Heavy-chain edits in an antibody Fv modelled against a bacterial acylphosphatase

The antibody covered a surface of the acylphosphatase formed by strands near the two ends of its chain, the adjoining loops and a helical lysine. This patch mixed acidic side chains with aromatic ones. All structures and effects described here came from computation, and none from experiment.

Target: MEMYQSHLIVSGRVQGVFYRASCQDVAVKYGLNGWVKNLSTGDVEVLVQGEKEQIEKLIEWCKKGPPNAKVSDVKIEWQEMSEEINGFSVR

Starting design: VH: EVQLVESGGGLVQPGGSLRLSCAASGFSISFYRMHWVRQAPGKGLEWVASIKPSDGSTSYADSVKGRFTISADTSKNTAYLQMNSLRAEDTAVYYCARDTIYVTGSGPRIYVMAYWGQGTLVTVSS VL: DIQMTQSPSSLSASVGDRVTITCRASQSISFALAWYQQKPGKAPKLLIYSASSLQSGVPSRFSGSRSGTDFTLTISSLQPEDFATYYCQQHVSSSTRTFGQGTKVEIK

This is the structural model for those sequences.
């Protein structure tokens, strides 16, 4: 099983809408590791590791977000696999 | 924005040494392979070396093996090329480049040098 | 070791012409072939990866194709800004690269 890593920057009305907590729930459901955090720019940053297809499912969820979010963009960067992260945390 | 800035080029005598630097900004070099590519005056592009900074694995072109060493300092977000036993034929503009990783539906991931610095000139002459 | 042989070494064409440049790999590289454009005094710019995939921001007049180990870059209608040298480059592995020797395109 080949592991992938992706870095996401989510823009829009995405802070203060439970985005990070919802992202964590979805990531755990898909068996993904990594973290999600708020940026001072107003964006949400995600680093995710796992199976390609499951990462792609998380990316599709990130484009929508939780009900109160208004996502305007998701910038996706695939990366070399760094050291494996255990679990998916909110930072 | 992704930027790569090479430095350390100059005039050096045959047999001498020189260290090039590639300062990266807009991304962490920990997550991407870094390359050096050179171009002798009036000539084509020649790939020189690559490094995966996360584990330090390296590859070299035969023309530089044993003389050049690529390295990275992730805390400074900088890649280096240590050039020893320099020869006249090493005279070139040296570019630093970073891979972009493309992930497609069913195929393997793809690594392509999509970001380049401006280059730094190394002249090896008596 | 994978060698890339490019032809022609140079060509001259008029604005509006269809231009083709070819590159042959010394062994099978599947679709792992990129094309770069380089203008004098500048770093190379990625045009095409995986033989035919157009890099973001590259004009659609550029296209790439593959037949076995033969690869072609096509400029469907040459523009004045397309004066440059073009390089093919194999990207089979994640760690090593090989360039063709280049093709200089001169605008008449």
């Amino acid at each position: 099983m080949e592991m992938y890593q992706s870095h996401l920057i989510v823009s829009g009305r995405v802070q203060g809408v439970f985005y990070r907590a919802s992202c964590q729930d979805v990531a755990v459901k898909y068996g993904l590791n990594g973290w999600v955090k708020n940026l001072s720019t107003g964006d949400v940053e995600v680093l995710v590791q796992g199976e390609k297809e499951q990462i792609e499912k998380l990316i599709e969820w990130c484009k929508k977000g939780p009900p109160n979010a208004k996502v305007s963009d998701v910038k996706i960067e695939w990366q070399e696999m760094s050291e494996e992260i255990n679990g998916f945390s909110v930072r | 924005e992704v930027q790569l800035v090479e430095s350390g080029g100059g005039l050096v005598q045959p047999g001498g040494s020189l260290r090039l630097s590639c300062a990266a900004s807009g991304f962490s070099i920990s997550f991407y392979r870094m390359h050096w590519v050179r171009q002798a005056p009036g000539k084509g592009l020649e790939w020189v070396a690559s490094i995966k900074p996360s584990d330090g694995s390296t590859s070299y072109a035969d023309s530089v093996k044993g003389r050049f060493t690529i390295s990275a300092d992730t805390s400074k977000n900088t890649a280096y090329l240590q050039m020893n036993s320099l020869r006249a034929e090493d005279t070139a503009v040296y570019y630093c480049a970073r891979d972009t990783i493309y992930v497609t539906g069913s195929g393997p991931r793809i690594y392509v040098m999509a970001y380049w610095g401006q280059g730094t000139l190394v002249t090896v002459s008596s | 070791d994978i060698q890339m042989t490019q032809s022609p070494s140079s060509l001259s064409a008029s604005v509006g012409d269809r231009v083709t440049i070819t590159c042959r790999a010394s062994q099978s590289i599947s679709f792992a072939l990129a094309w770069y454009q380089q203008k004098p005094g500048k770093a190379p710019k990625l045009l095409i990866y995986s033989a035919s995939s157009l890099q973001s921001g590259v004009p659609s007049r550029f296209s790439g194709s593959r037949s076995g180990t033969d690869f072609t870059l096509t400029i469907s209608s040459l523009q004045p800004e397309d004066f440059a040298t073009y390089y093919c480059q194999q990207h089979v592995s994640s760690s090593t690269r090989t360039f063709g020797q280049g093709t200089k395109v001169e605008i008449k």

Residues are numbered sequentially along each chain. In the starting design, heavy Phe31, Tyr32, Arg33 and Lys52 met the target between Glu77 and Ser82, while heavy CDR3 reached target Glu2 to Tyr4, Lys52 and Trp78 to Glu80. Each mutant was compared with the reference, the best design up to that point.

Tyrosine in place of heavy Arg109, in CDR3, was predicted to be severely damaging. The arginine had formed a salt bridge with target Glu2, hydrogen-bonded to the Met3 backbone and packed against Glu2 and Tyr4. The mutant could not be placed reliably on the target, plausibly because a neutral ring cannot supply that charge pairing.

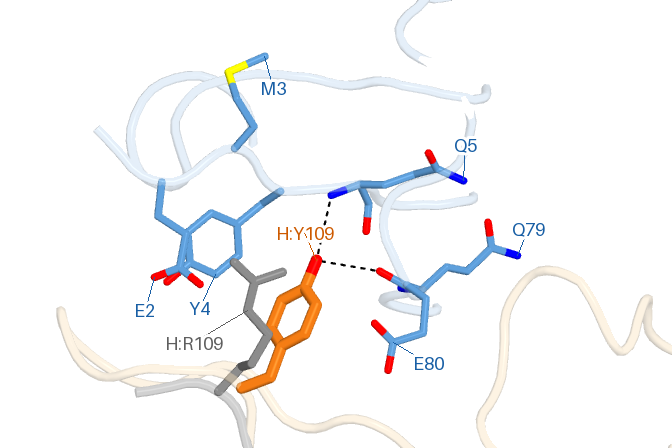
Tyrosine in place of heavy Arg109 near target Glu2, Met3 and Tyr4, with the old side chain gray, the new one orange and target residues blue. Dashes in these pictures mark polar contacts in a single prediction; only those that persist from model to model count as bonds in the text.

Asparagine in place of heavy Ser54, in CDR2, was predicted to be tolerated, with little change. Serine had only grazed target Met81, whereas the longer amide hydrogen-bonded to its backbone. A bond at the rim may do little more than replace one to water. Serine was kept.

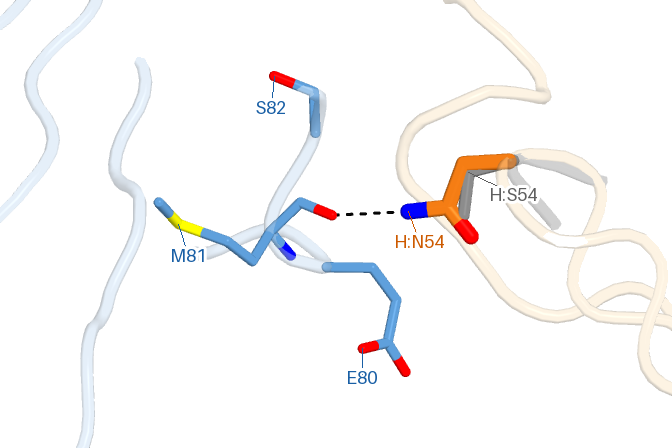
Asparagine in place of heavy Ser54, beside target Glu80, Met81 and Ser82.

Glycine in place of heavy Tyr32, in CDR1, together with glutamate in place of heavy Gly105, in CDR3, was predicted to bind worse. Tyr32 had hydrogen-bonded to target Glu77 and packed on Gln79, but glycine merely brushed Glu80. Position 105 kept its backbone hydrogen bond to target Lys52. The missing ring was a likely cause, although the edits were not separated.

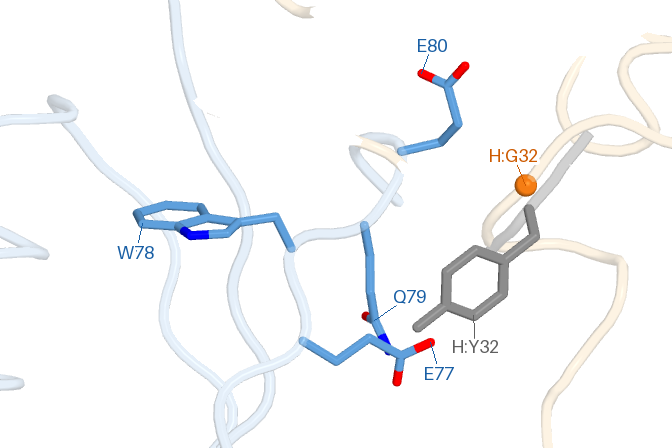
Glycine in place of heavy Tyr32, with target Glu77 to Glu80.

Phenylalanine in place of heavy Tyr32 was predicted to be harmless but brought no gain. It gave up the hydrogen bond to target Glu77 and packed against both Glu77 and Gln79, suggesting that the ring mattered more than its hydroxyl. The reference stayed unchanged.

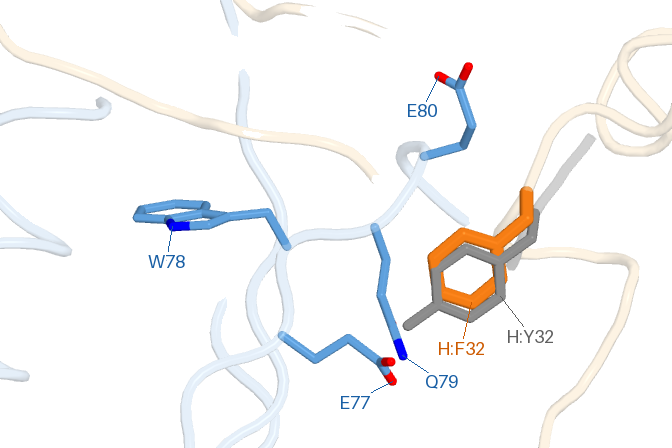
Phenylalanine in place of heavy Tyr32, near target Glu77 and Gln79.

With phenylalanine in place of heavy Tyr111, in CDR3, predicted binding was about the same. Both rings made only glancing contact with target Glu80, so this hydroxyl also seemed dispensable. Tyrosine remained.

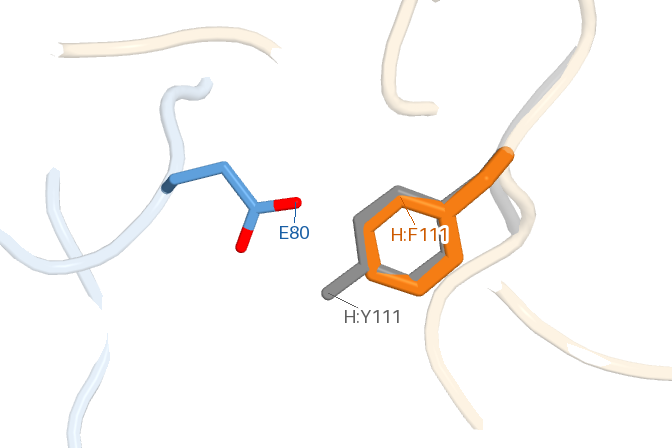
Phenylalanine in place of heavy Tyr111, next to target Glu80.

Valine in place of heavy Tyr32, combined with leucine in place of heavy Ile101 in CDR3, was predicted to be very harmful. Tyr32 had engaged target Glu77 and Gln79, and Ile101 had lain against Trp78, Gln79 and Glu80. No dependable complex emerged. Both edits reshaped side chains facing the same stretch, and either could have been responsible.

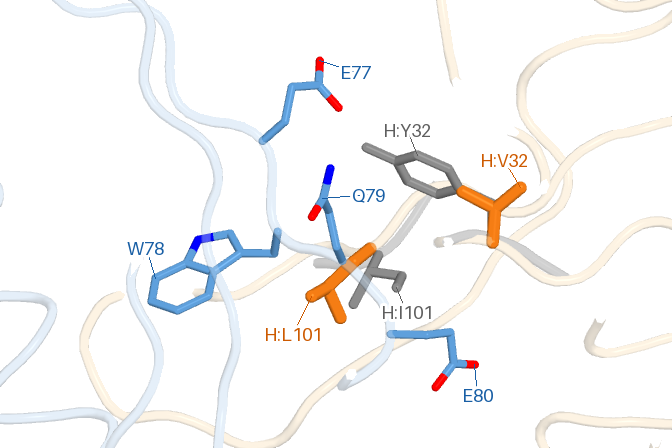
Valine in place of heavy Tyr32 and leucine in place of heavy Ile101, overlaid on the reference pose near target Glu77 to Glu80.

Leucine in place of heavy Phe31, in CDR1, was predicted to be advantageous. Like phenylalanine, it packed on target Gln79 and Ser82 and made a backbone-to-backbone hydrogen bond with Glu80. Neighbouring heavy Tyr32 additionally gained packing against target Glu77, so the smaller hydrophobic side chain may have let the loop settle more closely. This mutant became the reference.

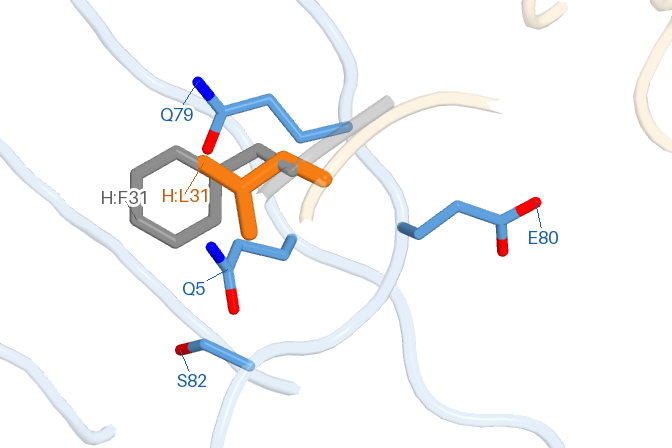
Leucine in place of heavy Phe31, near target Gln79, Glu80 and Ser82.

Leucine in place of heavy Ile101, with isoleucine in place of heavy Val103, was predicted to bind far worse. Ile101 had covered target Trp78 to Glu80, and Val103 had nestled against Tyr4, Lys52 and Trp78. The mutant's position on the target was uncertain. Both edits preserved hydrophobicity, which pointed to a requirement for shape at one or both sites.

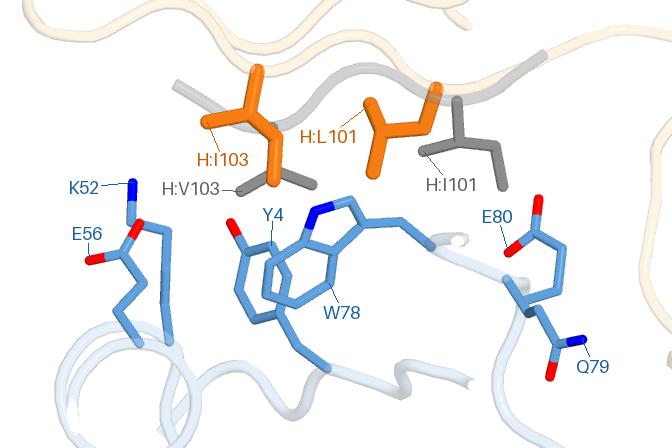
Leucine in place of heavy Ile101 and isoleucine in place of heavy Val103, overlaid on the reference pose near target Tyr4, Lys52 and Trp78.

Tyrosine in place of heavy Arg109, now alongside Leu31, was again predicted to be severely damaging. The ring packed on target Tyr4 and Trp78 and hydrogen-bonded to the Gln5 backbone, but the links to Glu2 and Met3 were gone. Heavy Ile101 also lost target Glu80, heavy Val103 lost target Tyr4, and heavy Thr104 lost its bond to target Lys52. The arginine therefore appeared to help position the whole loop.

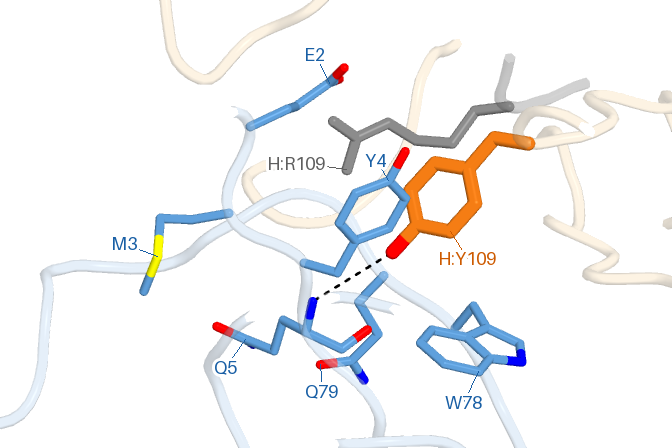
Tyrosine in place of heavy Arg109, with target Glu2, Tyr4, Gln5 and Trp78.

Tryptophan in place of heavy Tyr32 was predicted to be highly harmful. In this reference, tyrosine both packed against and hydrogen-bonded to target Glu77 and Gln79, whereas the mutant had no well-defined binding mode. Since phenylalanine had been accommodated earlier, the larger indole probably did not fit.

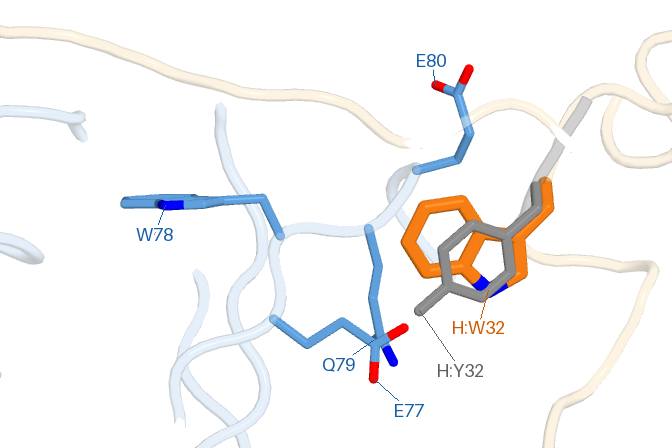
Tryptophan in place of heavy Tyr32, overlaid on the reference pose near target Glu77 and Gln79.

For valine in place of heavy Tyr111, the prediction was much worse binding. Tyrosine had rested on target Glu80 in this reference, and the mutant could not be positioned with confidence. That modest contact hardly explained so large an effect.

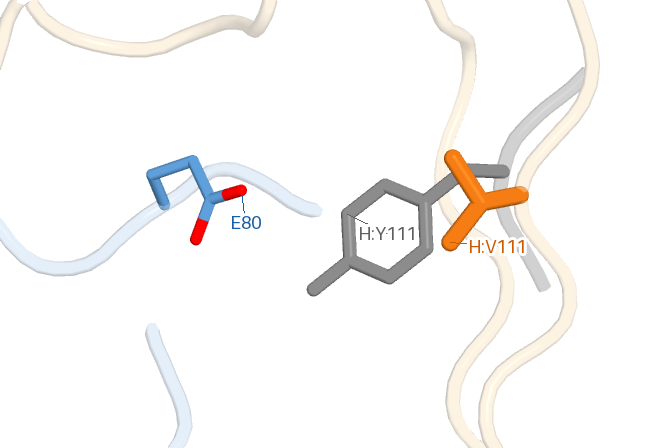
Valine in place of heavy Tyr111, overlaid on the reference pose beside target Glu80.

Glutamine in place of heavy Leu31 was predicted to be very damaging. Leucine had packed on target Gln79 and Ser82, with its backbone bonded to Glu80, but the mutant yielded no reliable arrangement. Although these neighbours were polar, the site seemed to prefer a nonpolar side chain such as leucine or phenylalanine.

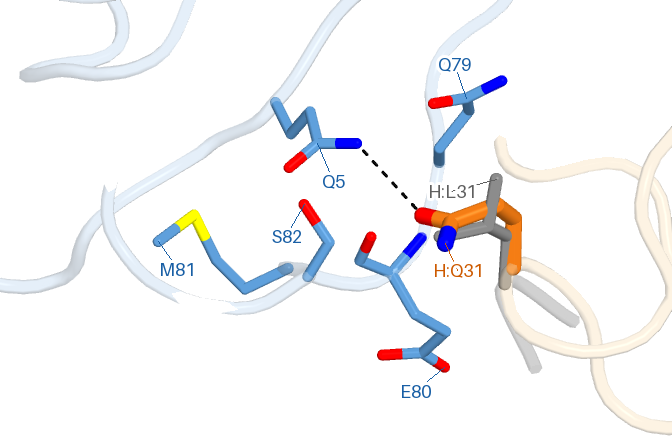
Glutamine in place of heavy Leu31, near target Gln79, Glu80 and Ser82.

Arginine in place of heavy Leu31, paired with lysine in place of heavy Gly105, was predicted to bind far worse. Leu31 had lain against target Gln79 and Ser82, while Gly105 scarcely reached target Lys52 in this reference. No convincing complex was obtained. The glutamine result made position 31 the likelier cause, though the lysine could have contributed.

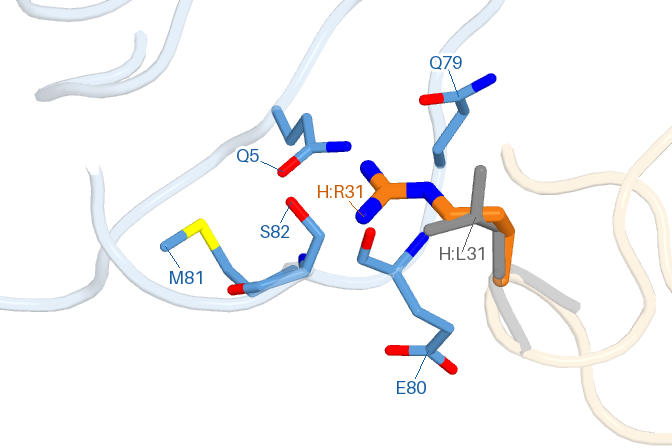
Arginine in place of heavy Leu31, overlaid on the reference pose near target Gln79 to Ser82.

Threonine in place of heavy Val103 was predicted to be severely harmful. Valine had packed against target Tyr4, Lys52 and Trp78, and the mutant's placement was unresolved. Threonine has nearly the same shape but exchanges a methyl for a hydroxyl, which is probably costly to bury beside two aromatic rings.

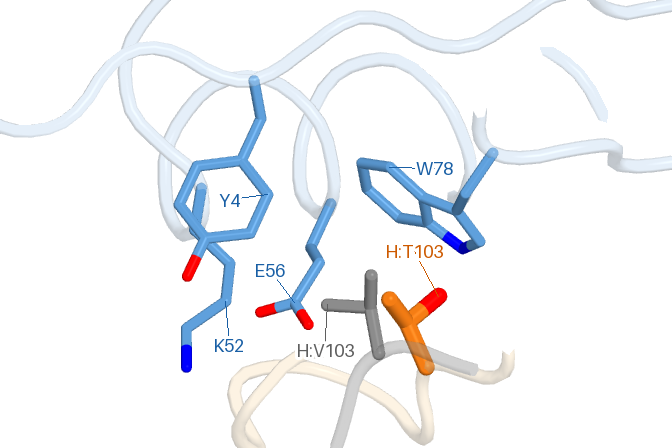
Threonine in place of heavy Val103, overlaid on the reference pose near target Tyr4, Lys52 and Trp78.

Valine in place of heavy Thr100, with serine in place of heavy Gly105, both in CDR3, was predicted to be helpful. Neither residue at position 100 touched the target consistently. Where glycine had only skimmed target Lys52, serine made a backbone hydrogen bond to it. The pair may have steadied the loop, but neither edit could be credited alone. Both were carried into the new reference.

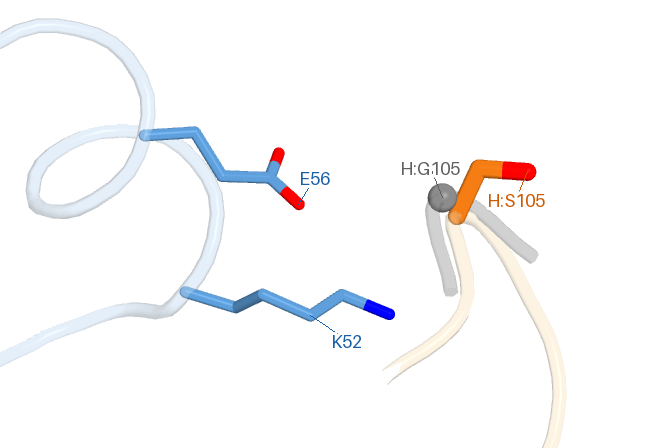
Serine in place of heavy Gly105, near target Lys52 and Glu56.

Leucine in place of heavy Tyr111 was predicted to be strongly damaging. Both residues made only marginal contact with target Glu80, leaving the loss unexplained by the interface. With phenylalanine tolerated and valine also damaging, an aromatic ring may have been needed to support CDR3 itself.

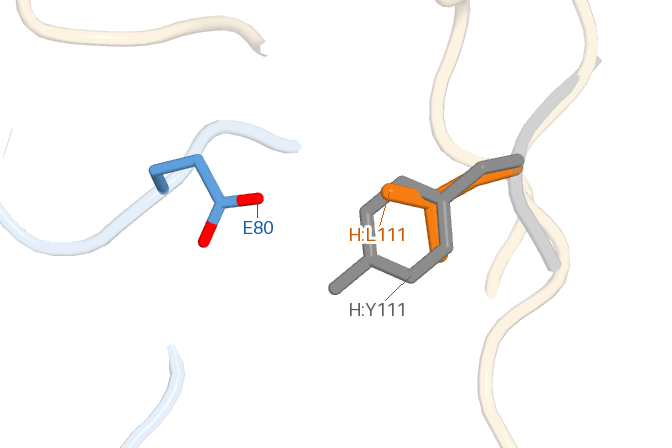
Leucine in place of heavy Tyr111, beside target Glu80.

Arginine in place of heavy Ser105 was predicted to be tolerated, without benefit. The backbone hydrogen bond to target Lys52 persisted, consistent with a contact that depended little on the side chain. Serine was retained.

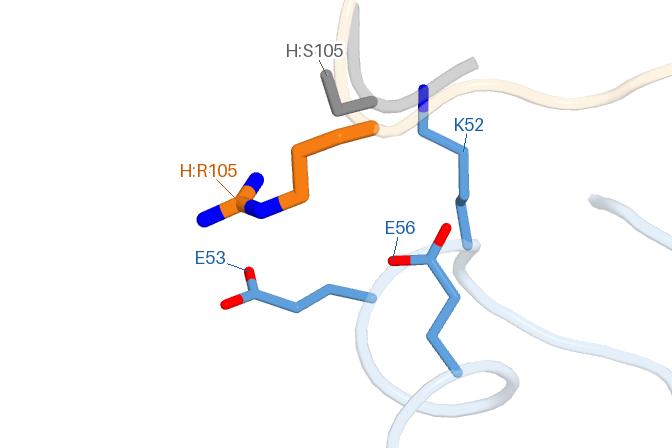
Arginine in place of heavy Ser105, near target Lys52, Glu53 and Glu56.

The best design overall carried heavy Leu31, Val100 and Ser105 and was predicted to bind far better than the starting design. Its modelled interface, which also included a salt bridge from heavy Arg98 to target Glu77, was of moderate confidence.

Final design: VH: EVQLVESGGGLVQPGGSLRLSCAASGFSISLYRMHWVRQAPGKGLEWVASIKPSDGSTSYADSVKGRFTISADTSKNTAYLQMNSLRAEDTAVYYCARDVIYVTSSGPRIYVMAYWGQGTLVTVSS VL: DIQMTQSPSSLSASVGDRVTITCRASQSISFALAWYQQKPGKAPKLLIYSASSLQSGVPSRFSGSRSGTDFTLTISSLQPEDFATYYCQQHVSSSTRTFGQGTKVEIK

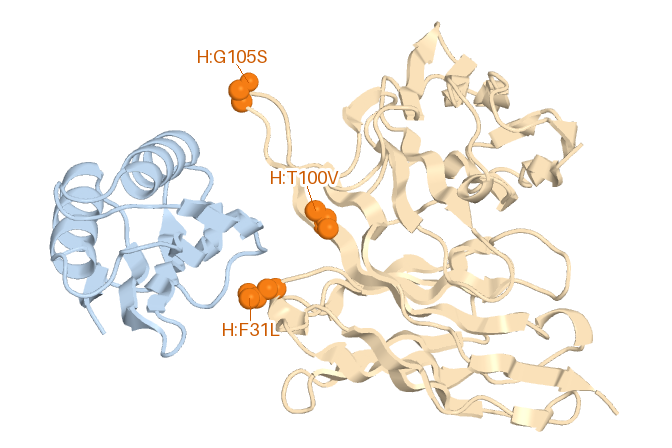
The final complex, with the target pale blue, the binder pale orange and side chains that differ from the start as orange spheres.

For this target, the predictions favored small hydrophobic side chains backed by charge pairing, all from the heavy chain. Heavy Val103 suited target Tyr4, Lys52 and Trp78, and heavy Ile101 covered target Trp78 to Glu80, although it was never edited alone. Leucine was preferred at heavy position 31, against target Gln79 and Ser82, and a single aromatic ring at heavy positions 32 and 111. Heavy Arg109 paired with target Glu2, while the unedited heavy Arg33 and Arg98 paired with target Glu80 and Glu77. The backbone at heavy positions 104 and 105 held target Lys52, with Val100 and Ser105 favored as a pair, and heavy positions 54 and 105 allowed some variation. The predictions argued against polar residues at heavy positions 31 and 103, tryptophan at 32, aliphatic residues at 111, and exchanging the charge at 109 for an aromatic ring.